# Fitting a helical minibinder to a YdhG-like domain

The site on this YdhG-like domain-containing protein from Alphaproteobacteria poses a mixed chemical problem. Aromatic and methionine side chains lie beside polar strands and lysine-rich loops, so a binder has to cover nonpolar surface while finding partners for the polar groups it shields from water. All structures and binding effects described here are predicted by computation, and none has been measured in a laboratory.

Target sequence: MSDAFAPVFTALRAMMLDQASGMTVTQDAPGHLVMKTPWNEPGKQEPAWFGMVQIKKAYVSCHLMPLYALPALLADASPALLKRMQGKSCFNFKKDEPDLFAELATLTHRCAKAYASPTDATPH

Starting binder sequence: GFTPEERQRYVRMAEELLPDVPARFRRLAVEVAISGDEAAYERVRAELEREHGLQAGFKFHILVEDARDE

In silico complex, binder last:
Amino acid sequence: MSDAFAPVFTALRAMMLDQASGMTVTQDAPGHLVMKTPWNEPGKQEPAWFGMVQIKKAYVSCHLMPLYALPALLADASPALLKRMQGKSCFNFKKDEPDLFAELATLTHRCAKAYASPTDATPH
Amino acid sequence: GFTPEERQRYVRMAEELLPDVPARFRRLAVEVAISGDEAAYERVRAELEREHGLQAGFKFHILVEDARDE
């Protein structure tokens, strides 16, 4: 079980780094990646969380803050990708799923564009 | 149910995710997260967003989704 998650984490980590390269990596450890914005939250001295990839007990999860803030980004998501979704902004995978990871990569790029600046990241 | 060890793990997780939220409110958030109470979850999430910003709501959402996997 846990050995199968390492390749999944590696693929999702690489996807995040590739598609959200404008974001800052703030944690990068085995089974745990956190990326934050290059800008600070308005009125705060702290960058905003952009996303996280984490090995959990039963799956590898990928969290994308822009989906939480801007659910319209999911308008074109396939039923198969949505089936992997838990809650508002998290996707869970137990095995390598190259077609879904490619779709998630496109979504992650759109998320990164939406979160390029604090003005664009604010919901309406 | 959640063991004392699991509950403490969520307390530590909440401290890492929501350091700017007062400790009393973080403890409430953990209890709501492990309770499975959807109405309480939505109320706490909205209050966190109002008082501490969208990021606090997102971080609480992460905590709740983790607890739902137990």

The binder has 70 residues in four helices and meets the target mainly through helix 4. Each trial mutates the working design, meaning the best design up to that point, and is compared with it.

## The charged rim and the aromatic centre

Trial 1 makes E42K and E70L in the binder. E42, on helix 3, only grazes target K88, while the terminal E70 forms a salt bridge with target K57. With both introduced, predicted affinity holds steady. Neither new residue keeps a lasting contact, which suggests that the terminal salt bridge is worth little, as is common for ion pairs exposed to water. The starting design stays in place.

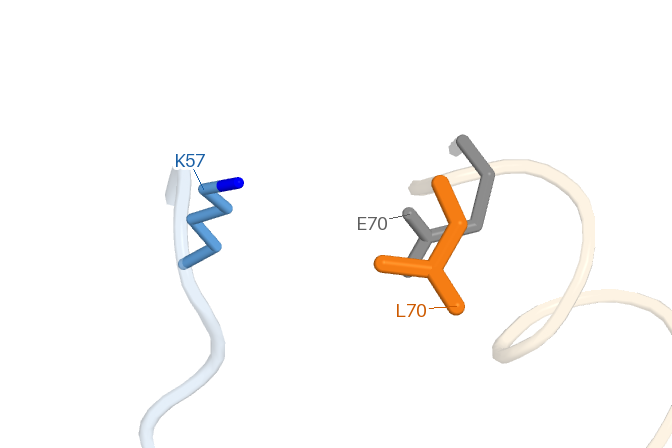
E70L beside target K57, with the old side chain in gray, the new one in orange and the target in blue. Each close-up shows one of several predicted models, with close polar atoms joined by dashes; the text goes by what most predictions agree on, which may be fewer bonds.

Trial 2 makes F58W on helix 4, where the phenylalanine rests against target W49, L64, M65 and Y68. Predicted binding is better than that of the working design. The tryptophan gives up L64, keeps the others and adds a hydrogen bond to target S89. Its ring NH, a donor that phenylalanine lacks, may account for the gain. F58W is carried forward.

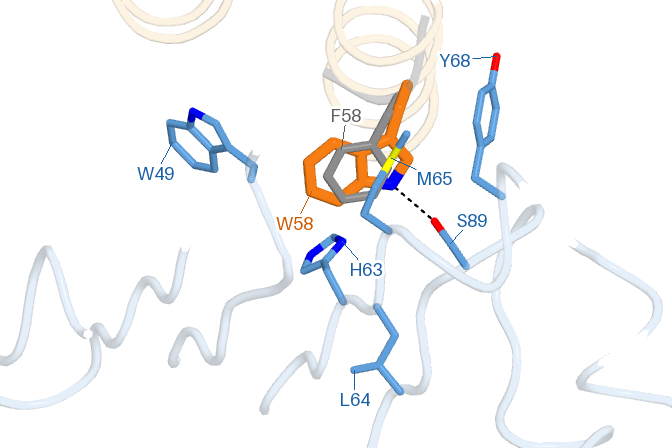
F58W among target W49, H63, L64, M65, Y68 and S89.

Trial 3 combines A23E with W58F. Binder A23, on helix 2, has no stable target contact, while W58 touches target W49, M65 and Y68 and bonds to S89. This form is predicted to perform worse than the working design, and it is dropped. F58 reaches target H63 and L64 but cannot make the S89 bond. Since E23 stays clear of the target, position 58 is the likelier cause.

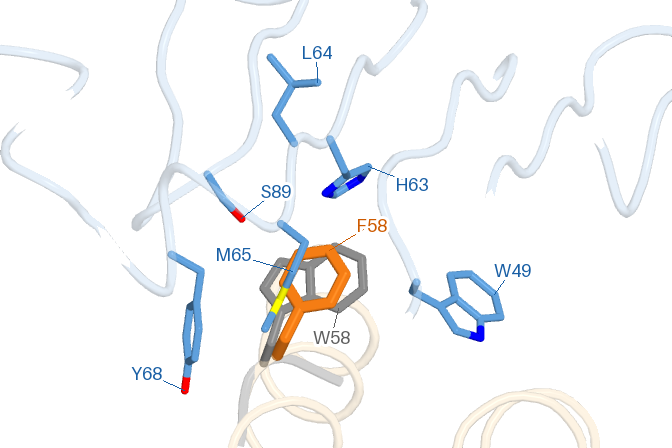
W58F with target W49, H63, L64, M65, Y68 and S89.

Trial 4 makes I34L at a helix 2 position that does not engage the target. Compared with the working design, the variant's computed binding is equivalent. Leucine makes no lasting contact either, and the fold probably accepts either of these similar side chains. I34 is retained.

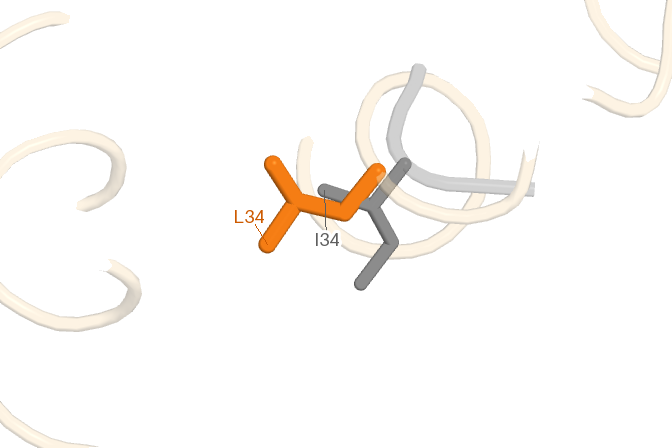
I34L, with no target residue near enough to draw.

## Helix 4 along target W49

Trial 5 makes Q55L and K59Y on helix 4. Binder Q55 fits against target E41, A48, W49 and M65 and hydrogen-bonds to the W49 backbone; binder K59 also lies against W49. With these mutations, predicted affinity falls sharply, and neither is kept. The binder can no longer be placed reliably on the target. Leucine's inability to make the backbone bond is a plausible cause, but the bulky tyrosine may contribute.

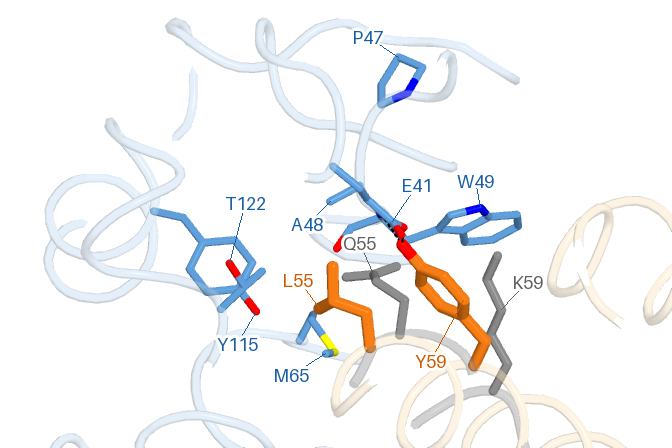
Q55L and K59Y with target E41, P47, A48, W49, M65, Y115 and T122.

Trial 6 makes Q55N alone, shortening the side chain that bonds to the backbone of target W49. Modelled binding is far worse than that of the working design, so Q55 stays. Again no dependable bound arrangement emerges. Asparagine retains the amide but is a methylene shorter, which suggests that reach matters here as well as hydrogen-bonding chemistry.

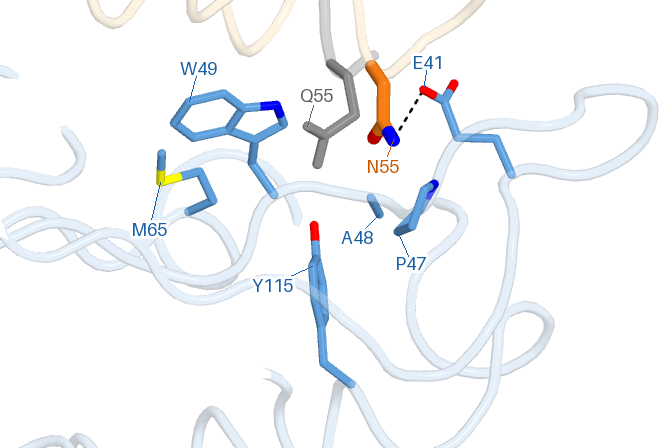
Q55N with target E41, P47, A48, W49, M65 and Y115.

Trial 7 pairs Q55G with H61D. Binder Q55 has the same contacts around target W49, while binder H61 lies against target Y68, G87 and K88 and bonds to the K88 backbone. This form is predicted to perform worse than the working design and is set aside. G55 merely brushes target M65, and D61 does the same with Y68, so either loss could be responsible. The penalty is smaller than for Q55N, perhaps because an empty space is easier to accommodate than a misplaced amide.

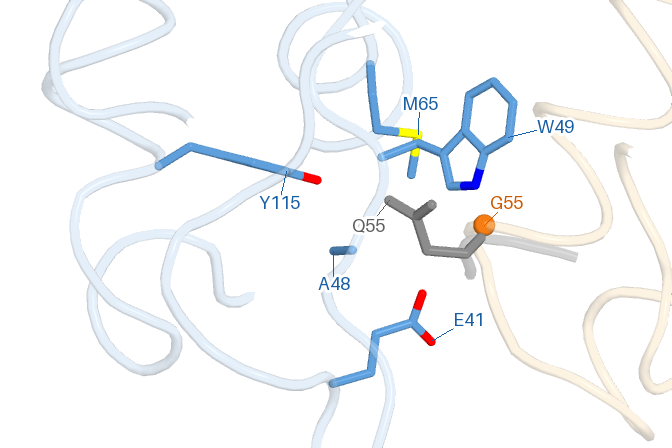
Q55G with target E41, A48, W49, M65 and Y115.

## Around target Y68

Trial 8 makes E49D and W58F. Binder E49, on helix 3, touches and hydrogen-bonds to target Y68; binder W58 sits against target W49, M65 and Y68 and bonds to S89. Set against the working design, the variant's predicted binding is judged better, and both mutations are carried forward. D49 preserves the Y68 interactions, and F58 contacts target W49, H63, L64, M65, Y68 and S89. Elsewhere, binder D20 gains a salt bridge to target K44 and binder I62 meets target W49, although binder H61 leaves Y68.

This variant differs from the start only by E49D, so the net gain points to the aspartate. The shorter acid may let the helices settle in a way that suits phenylalanine, which would explain why W58F fares differently here than in trial 3.

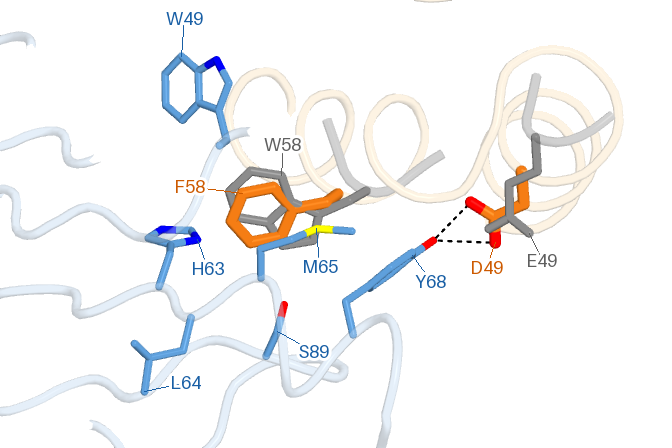
W58F and E49D with target W49, H63, L64, M65, Y68 and S89.

Trial 9 makes L54Y near the beginning of helix 4, where leucine nestles against target Y68, A69 and P123. With tyrosine introduced, computed affinity drops steeply, and L54 is retained. Y54 has the same neighbours, but binder I62 loses target W49 and M52, and binder E65 no longer rests on target K56. The larger ring may lever the helix out of position, a cost that new contacts with target K88 and Y68 apparently do not repay.

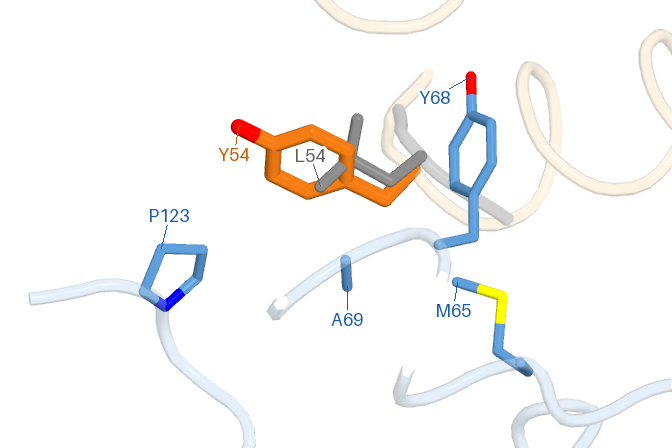
L54Y with target M65, Y68, A69 and P123.

## The scaffold behind the binding face

Trial 10 makes E6Q on helix 1 and F25M on helix 2, where neither original residue has a persistent target contact. Predicted binding is better than that of the working design, and both are carried forward. The new residues also stay off the target, though binder H61 gains a hydrogen bond to target Q86 and binder E65 loses packing against target Y59. The contacts do not clearly explain the gain. An indirect effect of charge or internal packing is possible, and neither mutation can be credited alone.

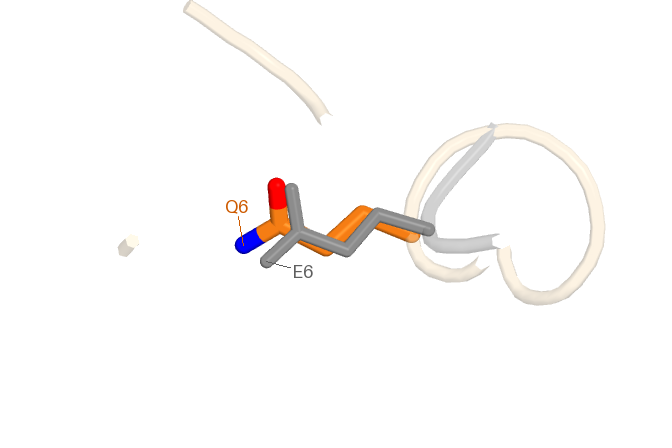
E6Q, with no target residue close enough to show.

Trial 11 makes R27A and A29L, both at helix 2 positions without a lasting hold on the target. This form is expected to perform far worse than the working design and is discarded. The replacements make no stable target contact, but binder D20 loses its salt bridge to target K44, binder H61 shifts from target Q86 to G87 and K88, and binder E65 comes off target K56. Losing the arginine or crowding in a leucine may distort the fold that supports these residues.

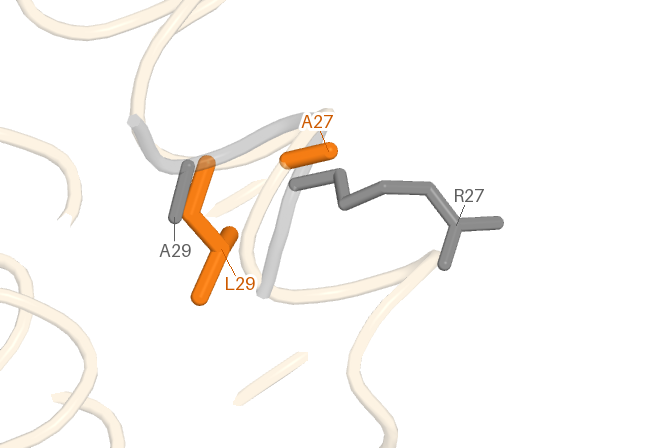
R27A and A29L, with no target residue near enough to appear.

Trial 12 makes R24E on helix 2 and V44T on helix 3, neither at a position that engages the target. In the computed comparison with the working design, binding is equivalent. The new side chains remain out of contact, and binder E65 regains packing on target Y59. The scaffold seems to tolerate this charge reversal and added hydroxyl together, but neither is adopted.

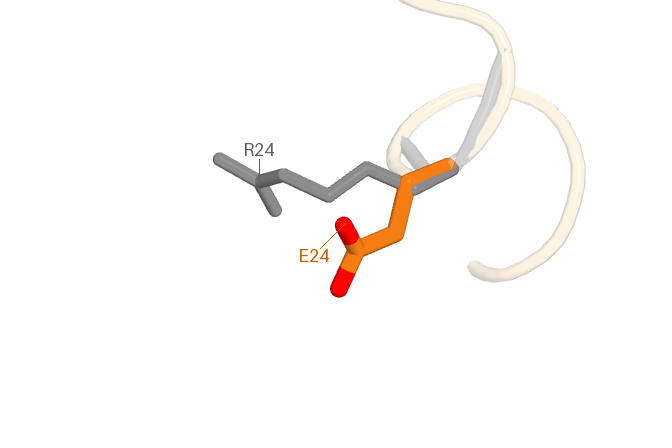
R24E, with no target residue within drawing range.

Trial 13 combines A23E with V44T, again replacing residues that have no regular partner on the target. With this pair introduced, predicted affinity is essentially unchanged, and the working design stands. Neither replacement finds a partner, and binder E65 again meets target Y59. The apparent tolerance of A23E supports attributing the loss in trial 3 to W58F.

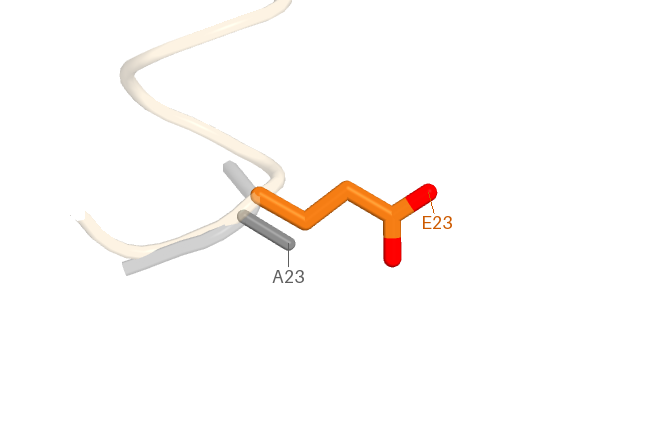
A23E, with no target residue close enough to draw.

## Helix 4 across the target's strands and adjoining surface

Trial 14 makes H52Y and E65Y. Binder H52, on helix 3, only skims target K44. Binder E65, on helix 4, lies against target K56 and hydrogen-bonds to Y59, S61 and H63. Modelled binding is far worse than that of the working design, and the pair is rejected. Y52 holds no contact, while Y65 moves toward target Q86 and G87, bonding to the G87 backbone and, through its own backbone, to K56. Losing the carboxylate's hydrogen-bond network is the likely cost, though H52Y may share the blame.

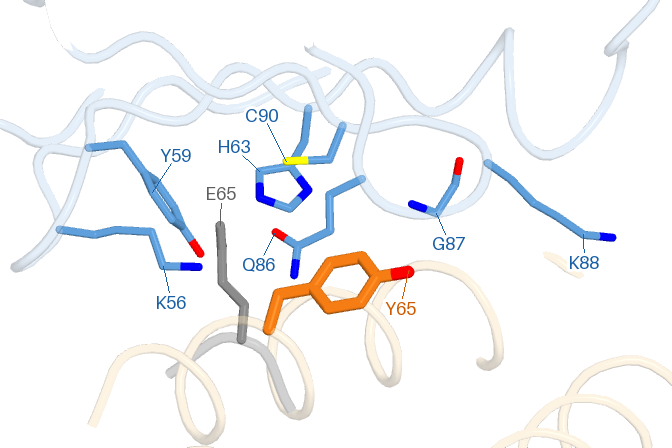
E65Y with target K56, Y59, H63, Q86, G87, K88 and C90.

Trial 15 makes L54A and E65D. Binder L54 covers target Y68, A69 and P123, and binder E65 engages target K56, Y59, S61 and H63. This form is predicted to perform far worse than the working design and is not kept. A54 reaches only Y68. D65 forms a salt bridge with K56 and still bonds to Y59 and H63, but misses S61, and binder H61 loses its bond to target Q86. Both side chains may be too short, but their effects cannot be separated.

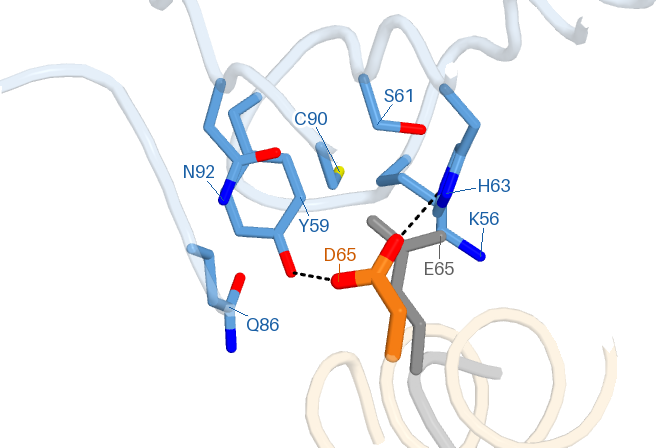
E65D with target K56, Y59, S61, H63, Q86, C90 and N92.

Trial 16 makes F58V, replacing the ring that contacts target W49, H63, L64, M65, Y68 and S89. Relative to the working design, the variant's predicted binding is judged far worse, so F58 remains. No trustworthy model of the complex results. Valine is small, branched and less suited to helices, and it probably cannot fill a space that accepts phenylalanine or tryptophan.

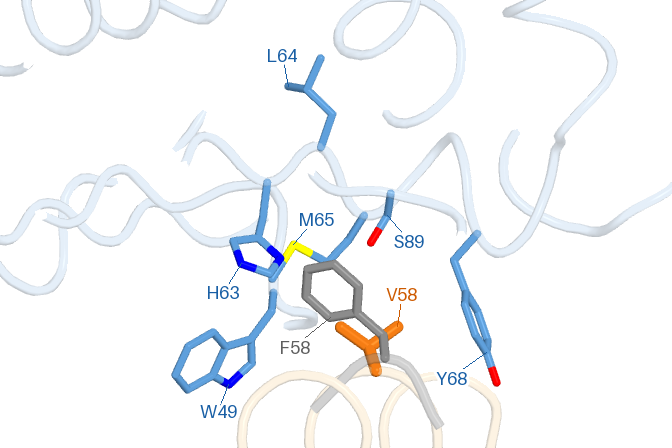
F58V with target W49, H63, L64, M65, Y68 and S89.

## The interface as a whole

The best design overall comes from trial 10. It carries E6Q, F25M and E49D, with position 58 back at phenylalanine, and is predicted to bind far better than the start, with a confidently modelled interface.

Final binder sequence: GFTPEQRQRYVRMAEELLPDVPARMRRLAVEVAISGDEAAYERVRAELDREHGLQAGFKFHILVEDARDE

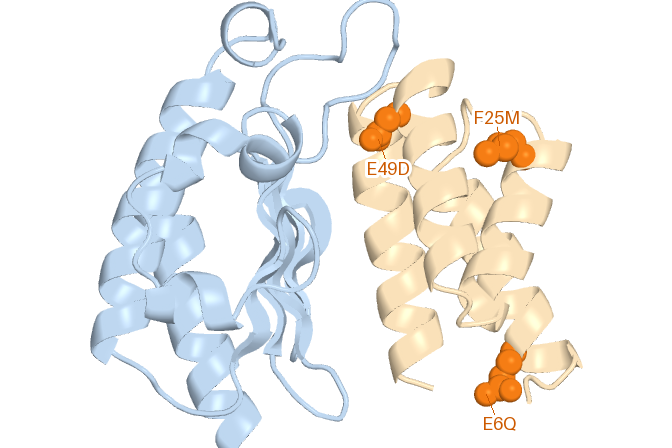
The final complex, with the target in pale blue, the binder in pale orange and the side chains that differ from the start as orange spheres.

The predictions favor a helix with a nonpolar centre and polar side chains of well-matched length on either side. Binder position 58 needs an aromatic ring between target W49, M65 and Y68, accompanied by I62 against target W49 and M52. Position 55 favors glutamine, which reaches the target W49 backbone. Position 54 favors a medium-sized hydrophobic residue, leucine, and position 49 favors aspartate over glutamate beside target Y68. Glutamate at 65 appears to suit target Y59, S61 and H63, though that evidence comes from paired mutations.

The predictions argue against shortening Q55 or removing its amide, replacing the ring at 58 with a small side chain, and putting a bulky ring at 54. The terminal salt bridge looks dispensable and several scaffold positions look tolerant, but the R27A and A29L pair is best avoided, since even residues off the interface can shift predicted binding substantially.